# Mutating a minibinder against a DUF3299 protein

The target is a DUF3299 domain-containing protein from Alphaproteobacteria.

Target sequence: MKHMVAAALLLGPMLALPANAQLIGGGPKQSLKDVWKPAATPTGGTPWRLLESTTETQRVAAGVIYSKPVFPVAVKALAGKEIRVAGWMMPLDKAARQKRFVLLAYPPGCPFHFHAMPNQFIEVLAPAGVPLNERDPLVIAGTLQLTGQDESGIFYRLVNARKV

Starting binder sequence: MEKTLAEARAESYRRAFRRLLEEWREAKARGLSLEEFVERMRKTRPATEAWIYGEELFYRAVDEEDPEEYADELLRMMIR

In silico complex, binder last:
Amino acid sequence: MKHMVAAALLLGPMLALPANAQLIGGGPKQSLKDVWKPAATPTGGTPWRLLESTTETQRVAAGVIYSKPVFPVAVKALAGKEIRVAGWMMPLDKAARQKRFVLLAYPPGCPFHFHAMPNQFIEVLAPAGVPLNERDPLVIAGTLQLTGQDESGIFYRLVNARKV
Amino acid sequence: MEKTLAEARAESYRRAFRRLLEEWREAKARGLSLEEFVERMRKTRPATEAWIYGEELFYRAVDEEDPEEYADELLRMMIR
Repeated sequence: MKHMVAAALLLGPMLALPANAQLIGGGPKQSLKDVWKPAATPTGGTPWRLLESTTETQRVAAGVIYSKPVFPVAVKALAGKEIRVAGWMMPLDKAARQKRFVLLAYPPGCPFHFHAMPNQFIEVLAPAGVPLNERDPLVIAGTLQLTGQDESGIFYRLVNARKV
Repeated sequence: MEKTLAEARAESYRRAFRRLLEEWREAKARGLSLEEFVERMRKTRPATEAWIYGEELFYRAVDEEDPEEYADELLRMMIR
């Protein structure tokens, strides 16, 4: 039965972990705002607190919301530099080594942060690939690009990236 | 209450997912494996937030008996 019942349920384990097995119920449980924390800053790395300080402006056209980042000076200063950021992998395919994935600021599976906002994720391009791992936090190093002036909804990209 | 930004984004993710699923169904009908489809899609995929999350939904739903309903359920949970 593929009905959503099977999905609702028995596939609850799949849903329990929204970014993968981990998004609903598999990741760390946190209250709405008091205990939920982003990934810890690696030594010499860039904190999510800084990346999350980027805000956005919005416009609406034909019922579609378009957003642009407003990068603080401290974030702009990182553009084009090698940085390290910790987070959780959101895979975009089933490959054993992920060459393109999303690094999330917050543990997957939190029901209150089921979906990351653009300032809470980084698109990662890792030419050699990073082993698929949806469970444990990862430290990713790469060159930071600031993006989203074209209203793509992607604020951060790490290129030439690899797992540390 | 008005539609939130999260609800508007979930709708854009649904559109991206449905486009991906339709493209996959066409590719499958032409005899491509899922792996071949993903490789071709990777070369042409839009570089947008909506497409990223549409890809994630596709990754999760493609092997389900009713992928559209499965993705709809995931999207409903994203809003709650």

Every structure and outcome here reflects a computed view of the interface, not an experiment.

## The first helix and the end of the third

The first candidate carries Leu5→Asn. As far as binding the target goes, the mutation is predicted to be beneficial. Leu5, in the binder's first helix, rests against target Gln58 and Ile65. Asparagine keeps the Ile65 contact and hydrogen-bonds to Gln58, suggesting that a small amide suits this partly polar spot. Although binder Glu49 loses a hydrogen bond to target His115, this candidate becomes the working design.

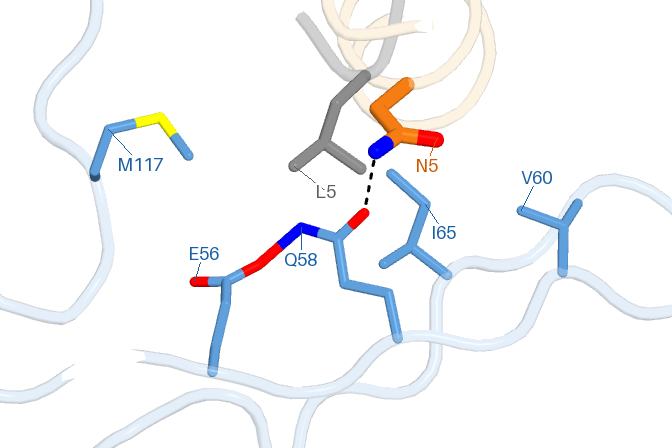
Leu5→Asn near target Gln58 and Ile65, with the old side chain gray, the new one orange and target residues blue. These views use one predicted model apiece and draw its polar contacts as dashes; only those that persist from model to model count as bonds in the text.

Next comes Tyr59→Gln. All told, this variant is predicted to bind far more weakly. Tyr59, late in the binder's third helix, lies across target Pro91, Asp93 and Lys94 and hydrogen-bonds to Glu134. With glutamine, no reliable bound arrangement emerges, perhaps because a flexible amide cannot cover the surface that the ring does. Tyrosine stays.

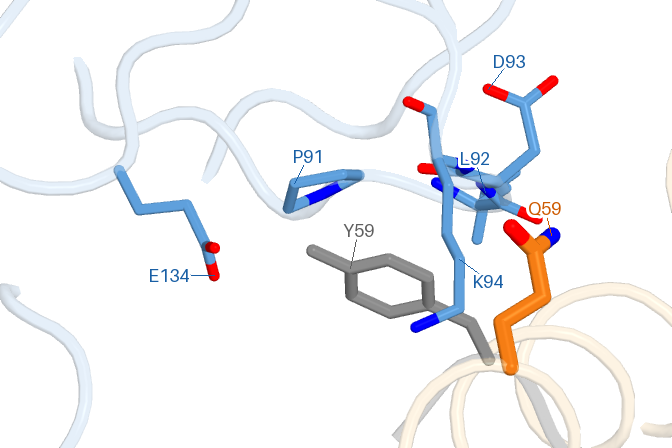
Tyr59→Gln overlaid on the earlier pose, beside target Pro91, Asp93, Lys94 and Glu134.

With Ala47→Gly/Asp63→Thr, modelled binding weakens sharply. Both positions lie in binder loops: Ala47 grazes target Ser152 and Ile154, while Asp63 forms a salt bridge with target Lys94. The variant cannot be placed with confidence. Glycine may loosen its loop and threonine gives up a charge pair, but their effects cannot be separated.

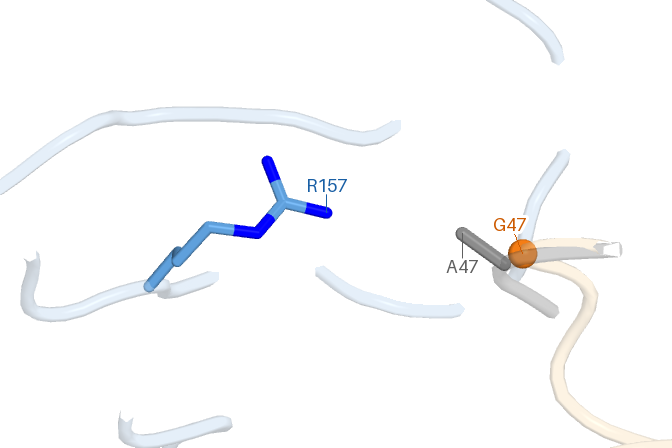
Ala47→Gly overlaid on the earlier pose, near target Arg157.

Compared with the working design, the binder carrying Asn5→Phe shows a large loss of predicted affinity. Its position on the target becomes uncertain. Phenylalanine cannot make asparagine's hydrogen bond to target Gln58, but leucine lacks that bond too and still docks, so the ring's bulk is a likely part of the problem.

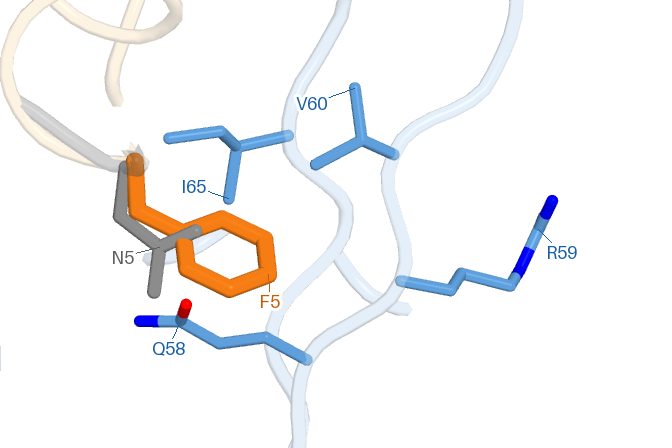
Asn5→Phe overlaid on the earlier pose, beside target Gln58, Val60 and Ile65.

The binder with Arg9→Ala/Tyr13→Gln is expected to underperform the working design by a wide margin. In the first helix, Arg9 pairs with target Glu56 and touches Ile65, while Tyr13 leans on target His115 and hydrogen-bonds to it. Removing the charge and the ring together leaves no dependable complex, and either loss could be responsible.

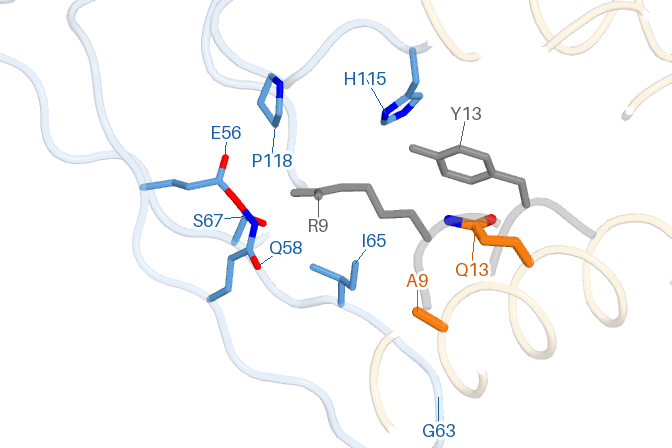
Arg9→Ala/Tyr13→Gln overlaid on the earlier pose, near target Glu56, Ile65 and His115.

Relative to the working design, Ala8→Thr/Arg9→Glu greatly weakens the computed association. Both original residues touch target Ile65, and the variant finds no convincing placement. Glutamate puts a negative charge where arginine pairs with target Glu56, so repulsion is plausible, though the branched threonine may also sit poorly in the helix.

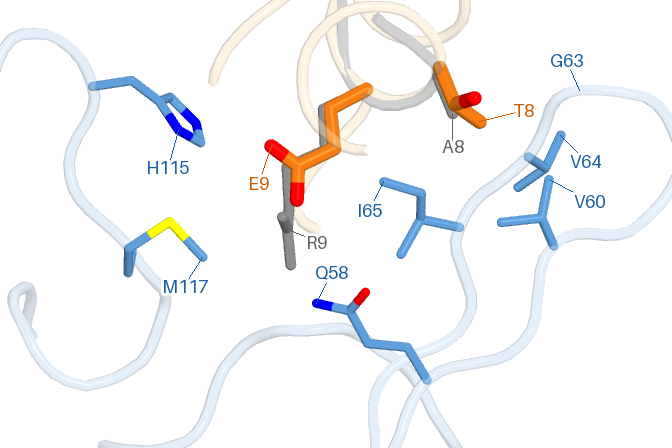
Ala8→Thr/Arg9→Glu overlaid on the earlier pose, near target Val60, Ile65 and Met117.

For predicted binding, Ala8→Pro is detrimental. Proline touches target Ile65 just as alanine does, so the contacts do not explain the decline. A likely cause lies within the binder, since proline lacks the backbone amide hydrogen that helps hold a helix together.

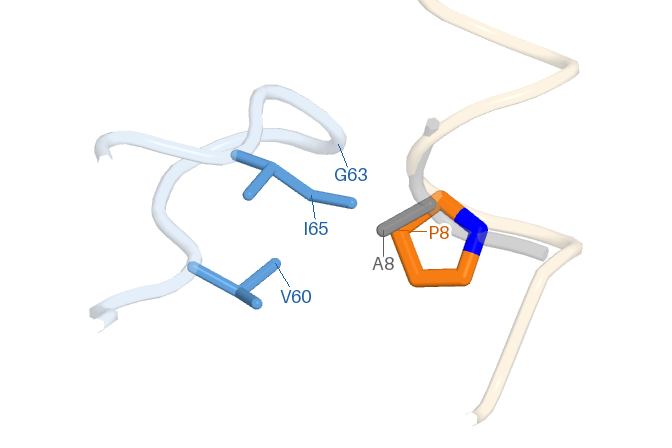
Ala8→Pro beside target Val60, Gly63 and Ile65.

Overall, the Arg15→Thr variant is modelled to bind more weakly. Arg15, farther along the first helix, only brushes target Val64, and threonine makes no consistent contact. So small a change hardly accounts for the result, and threonine's lower preference for helices may contribute.

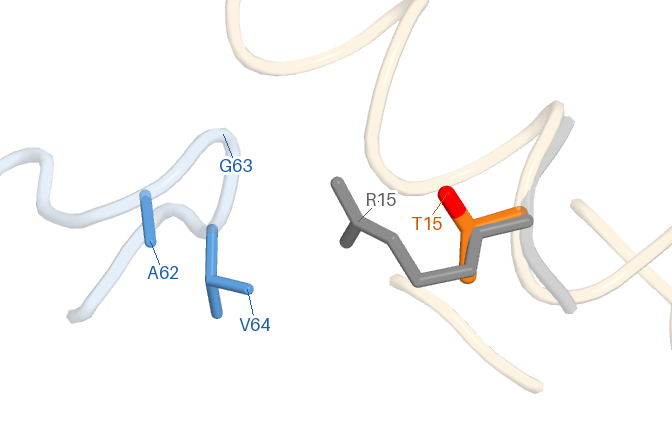
Arg15→Thr near target Ala62, Gly63 and Val64.

With Ala8→Leu/Glu55→Arg, predicted binding falls steeply. Ala8 touches target Ile65, and Glu55, in the third helix, forms a salt bridge with target Arg100. The variant has no trustworthy pose. Setting one arginine opposite another is an obvious suspect, but this candidate does not separate that from the larger side chain at position 8.

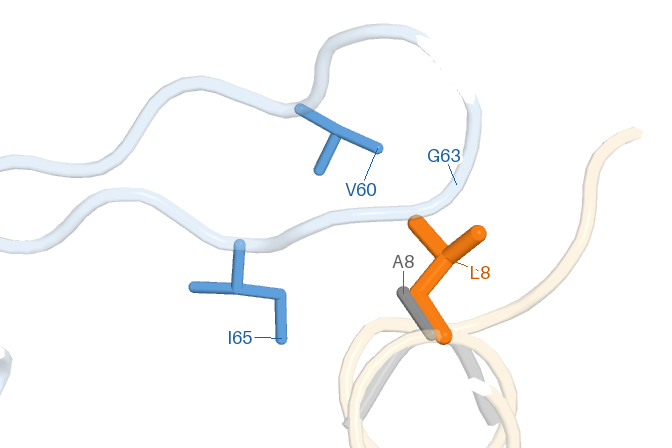
Ala8→Leu overlaid on the earlier pose, beside target Val60, Gly63 and Ile65.

Against the working design, the binder carrying Arg15→Lys/Tyr59→Lys shows a large drop in computed affinity, with no well-defined complex. The first mutation conserves charge at a marginal contact with target Val64. The second replaces the ring lying over target Pro91, Asp93 and Lys94. Given the result for Tyr59→Gln, losing that ring is the likelier cause. The working design still carries only Leu5→Asn.

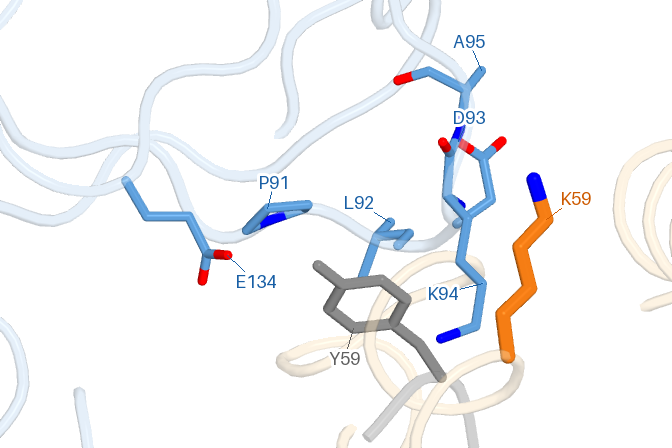
Tyr59→Lys overlaid on the earlier pose, beside target Pro91, Asp93, Lys94 and Glu134.

## The third helix and its surroundings

The binder with Tyr53→Thr is predicted to fall far short of the working design. Tyr53, in the third helix, sits against target Met90 and hydrogen-bonds to the backbone of Ala116. Threonine loses both interactions and touches target Phe114 instead, as binder Glu56 now does too. A short, branched side chain probably leaves too much of the ring's space empty.

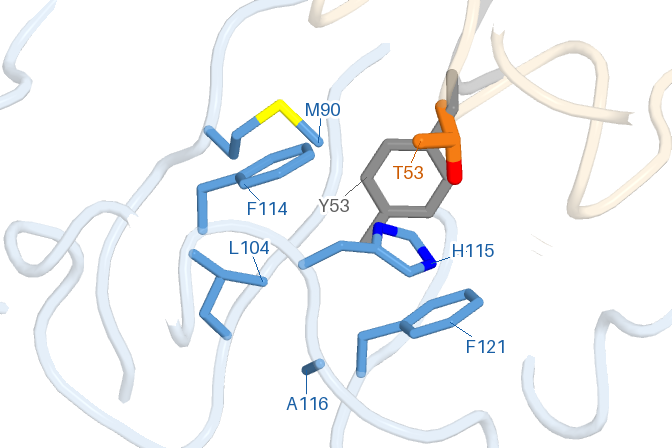
Tyr53→Thr among target Met90, Phe114, Ala116 and Phe121.

Relative to the working design, Glu49→Ala/Tyr53→Met severely weakens the modelled association. Glu49 normally contacts target Phe121 and Gly153 and shares a backbone hydrogen bond with Ser152. The variant docks differently, with Ala49 on target Met90 and Met53 against target His113, Phe114 and Ala116. These residues may help set the helix's position, although neither mutation can be blamed alone.

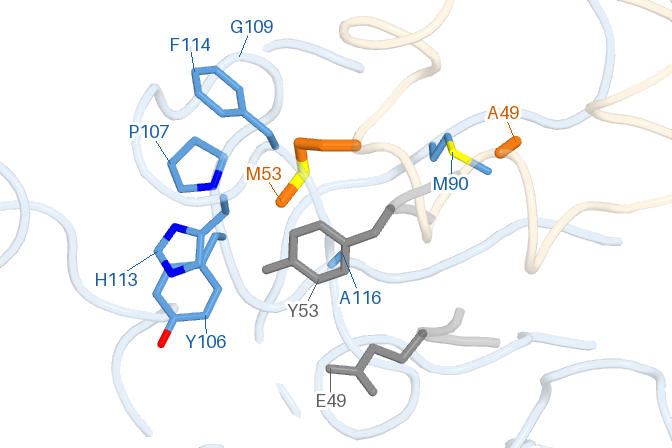
Glu49→Ala/Tyr53→Met near target Met90, His113, Phe114 and Ala116, with the old binder overlaid on the new pose.

Where binding is concerned, Glu49→Arg is predicted to be beneficial. Arginine preserves the contacts with target Phe121 and Gly153 and the backbone bond to Ser152. It also reaches target Pro118 and hydrogen-bonds to the backbone of Ala116. Its length and hydrogen-bond donors seem to suit this target loop, whose carbonyl oxygens a glutamate side chain cannot satisfy. Arg49 joins Asn5 in the working design.

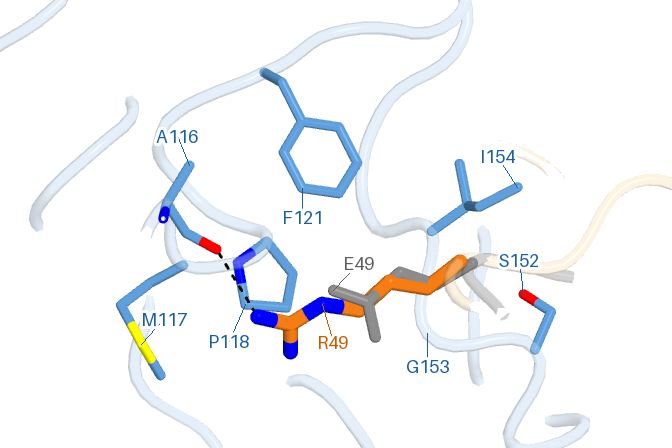
Glu49→Arg beside target Ala116, Pro118, Phe121, Ser152 and Gly153.

All told, the Val38→Arg variant is expected to bind much more weakly. Either residue at this second-helix position touches target Asp93, but in the variant, binder Arg42 loses its salt bridge to that aspartate. The added arginine may crowd or repel its neighbour, so a charge that looks complementary can cost an existing pair. Valine stays.

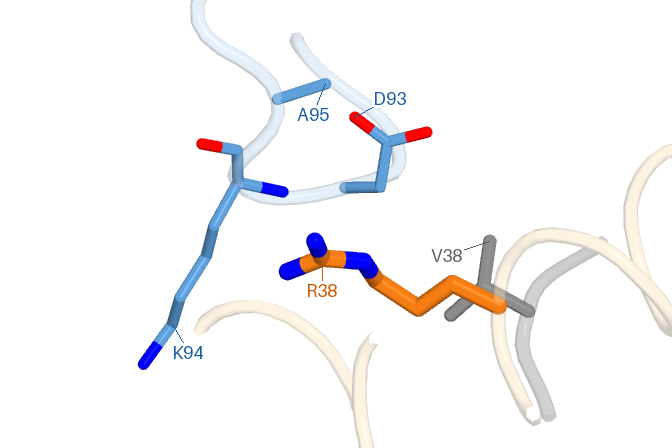
Val38→Arg near target Asp93, Lys94 and Ala95, with the old binder overlaid on the new pose.

With Ala8→Leu/Tyr53→Phe, predicted binding improves. Leu8 keeps alanine's contact with target Ile65 and extends to Val60 and Gly63. In the working design, Tyr53 now lies against target Met90 and Phe114 without its earlier bond to Ala116, so its hydroxyl may be dispensable. Phenylalanine retains that packing and adds target His113 and Phe121, while binder Ile52 loses touch with target Val102.

Broader hydrophobic packing at either site could explain the gain, and both mutations enter the working design. Leucine's acceptance here also points toward Glu55→Arg as the trouble in the earlier pair.

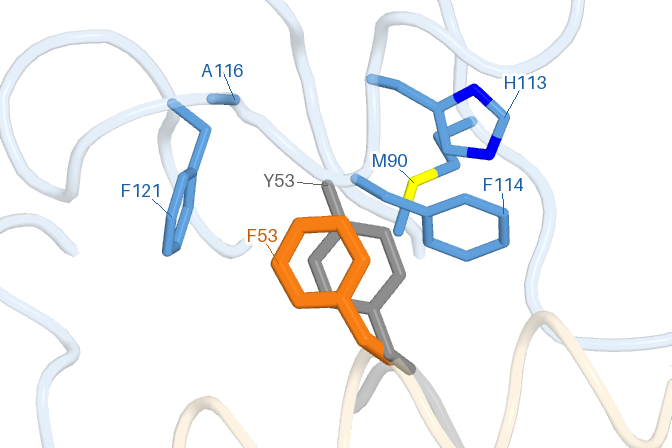
Tyr53→Phe among target Met90, His113, Phe114 and Phe121.

The binder with Arg49→Glu/Glu56→Gln is computed to underperform the working design. Glu49 gives up the contact with target Pro118 and the bond to Ala116. Gln56 still touches target Met90 but loses glutamate's packing and hydrogen bond with His113. Elsewhere, binder Leu57 leaves target Phe114, and binder Arg9 regains a salt bridge with target Glu56. The decline fits the earlier preference for Arg49, though position 56 may share responsibility.

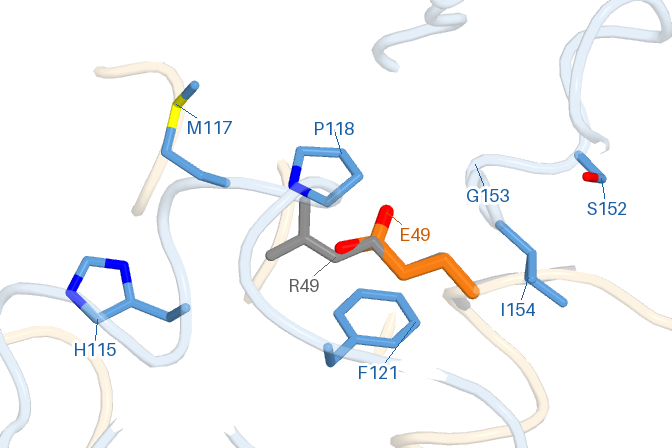
Arg49→Glu beside target Pro118, Phe121, Ser152 and Gly153.

## Around target Arg100 and Arg157

Relative to the working design, Glu55→Leu/Glu64→Gln greatly weakens the predicted association. Leu55 trades the salt bridge with target Arg100 for a glancing contact with Leu92, and binder Arg42 now rests against Arg100. Position 64, in a binder loop, has no lasting target contact with either side chain. The lost salt bridge is the more plausible cause, although it is not tested alone. Both glutamates stay.

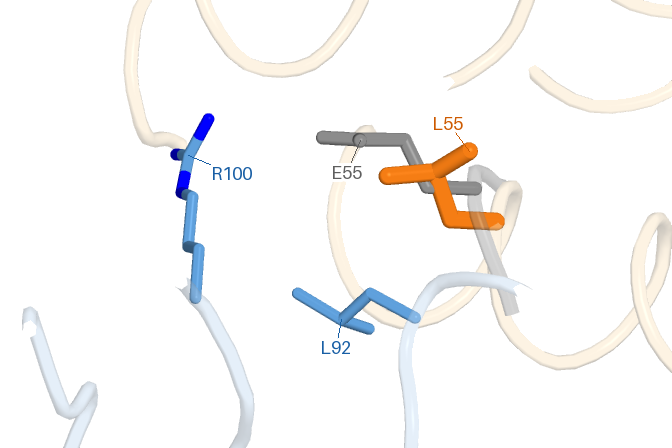
Glu55→Leu beside target Leu92 and Arg100.

As far as modelled binding goes, Ala47→Glu is roughly neutral. Alanine only skims target Ser152 and Ile154, whereas glutamate forms a salt bridge with target Arg157. The new pair may barely repay the cost of shedding water and immobilizing a flexible side chain. The working design keeps alanine.

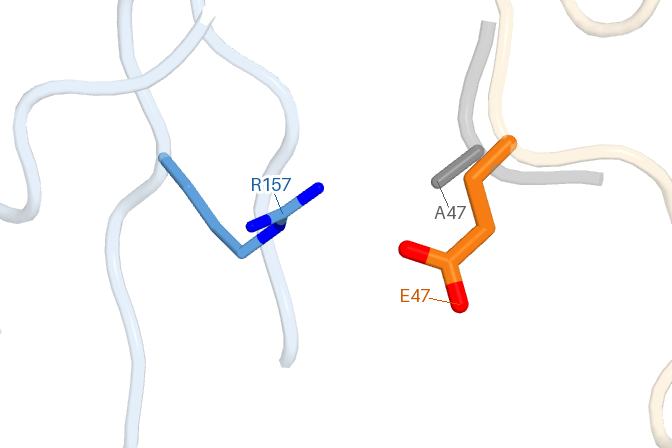
Ala47→Glu beside target Arg157.

## The interface as a whole

The best design carries Leu5→Asn/Ala8→Leu/Glu49→Arg/Tyr53→Phe. It is predicted to bind far better than the starting binder, with a confidently modelled interface.

Final sequence: MEKTNAELRAESYRRAFRRLLEEWREAKARGLSLEEFVERMRKTRPATRAWIFGEELFYRAVDEEDPEEYADELLRMMIR

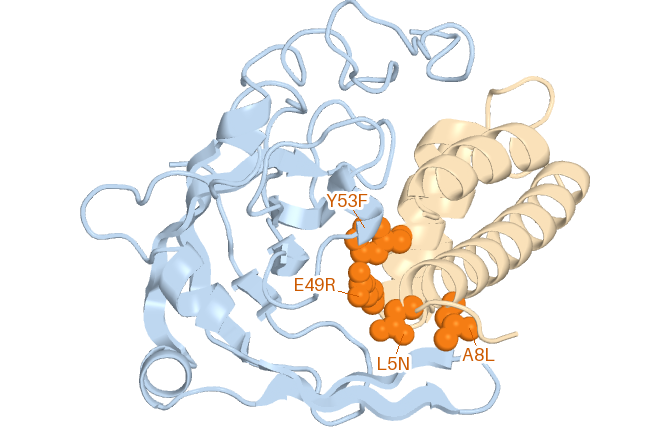
The final complex, with the target pale blue, the binder pale orange and side chains that differ from the start as orange spheres.

The predictions favor a third helix that combines aromatic packing with well-placed charges. Binder position 53 appears to need a ring against target Met90 and Phe114, with phenylalanine in the best design. Position 49 favors arginine, which reaches target Pro118 and the Ala116 backbone, and position 59 favors tyrosine over the target loop from Pro91 to Lys94. Binder Glu55, Glu56 and Asp63 face target Arg100, His113 and Lys94, respectively. These acids seem worth keeping, though each is changed only alongside another mutation.

On the first helix, the predictions favor a small amide at position 5 for target Gln58 and accommodate leucine at position 8 against target Val60 and Ile65. Binder Arg9 and Tyr13 are best retained, again on the evidence of paired mutations. In the final model, the former lies against target Ile65 and Met117, and the latter engages target Phe114. Binder Arg15 is also preferred to threonine despite its slight contact.

The predictions argue against proline within the first helix, a bulky ring at position 5, and nonaromatic replacements at 53 or 59. They also discourage charge changes that disrupt existing pairs, such as binder Arg42 with target Asp93, and they show that a new salt bridge need not improve computed binding.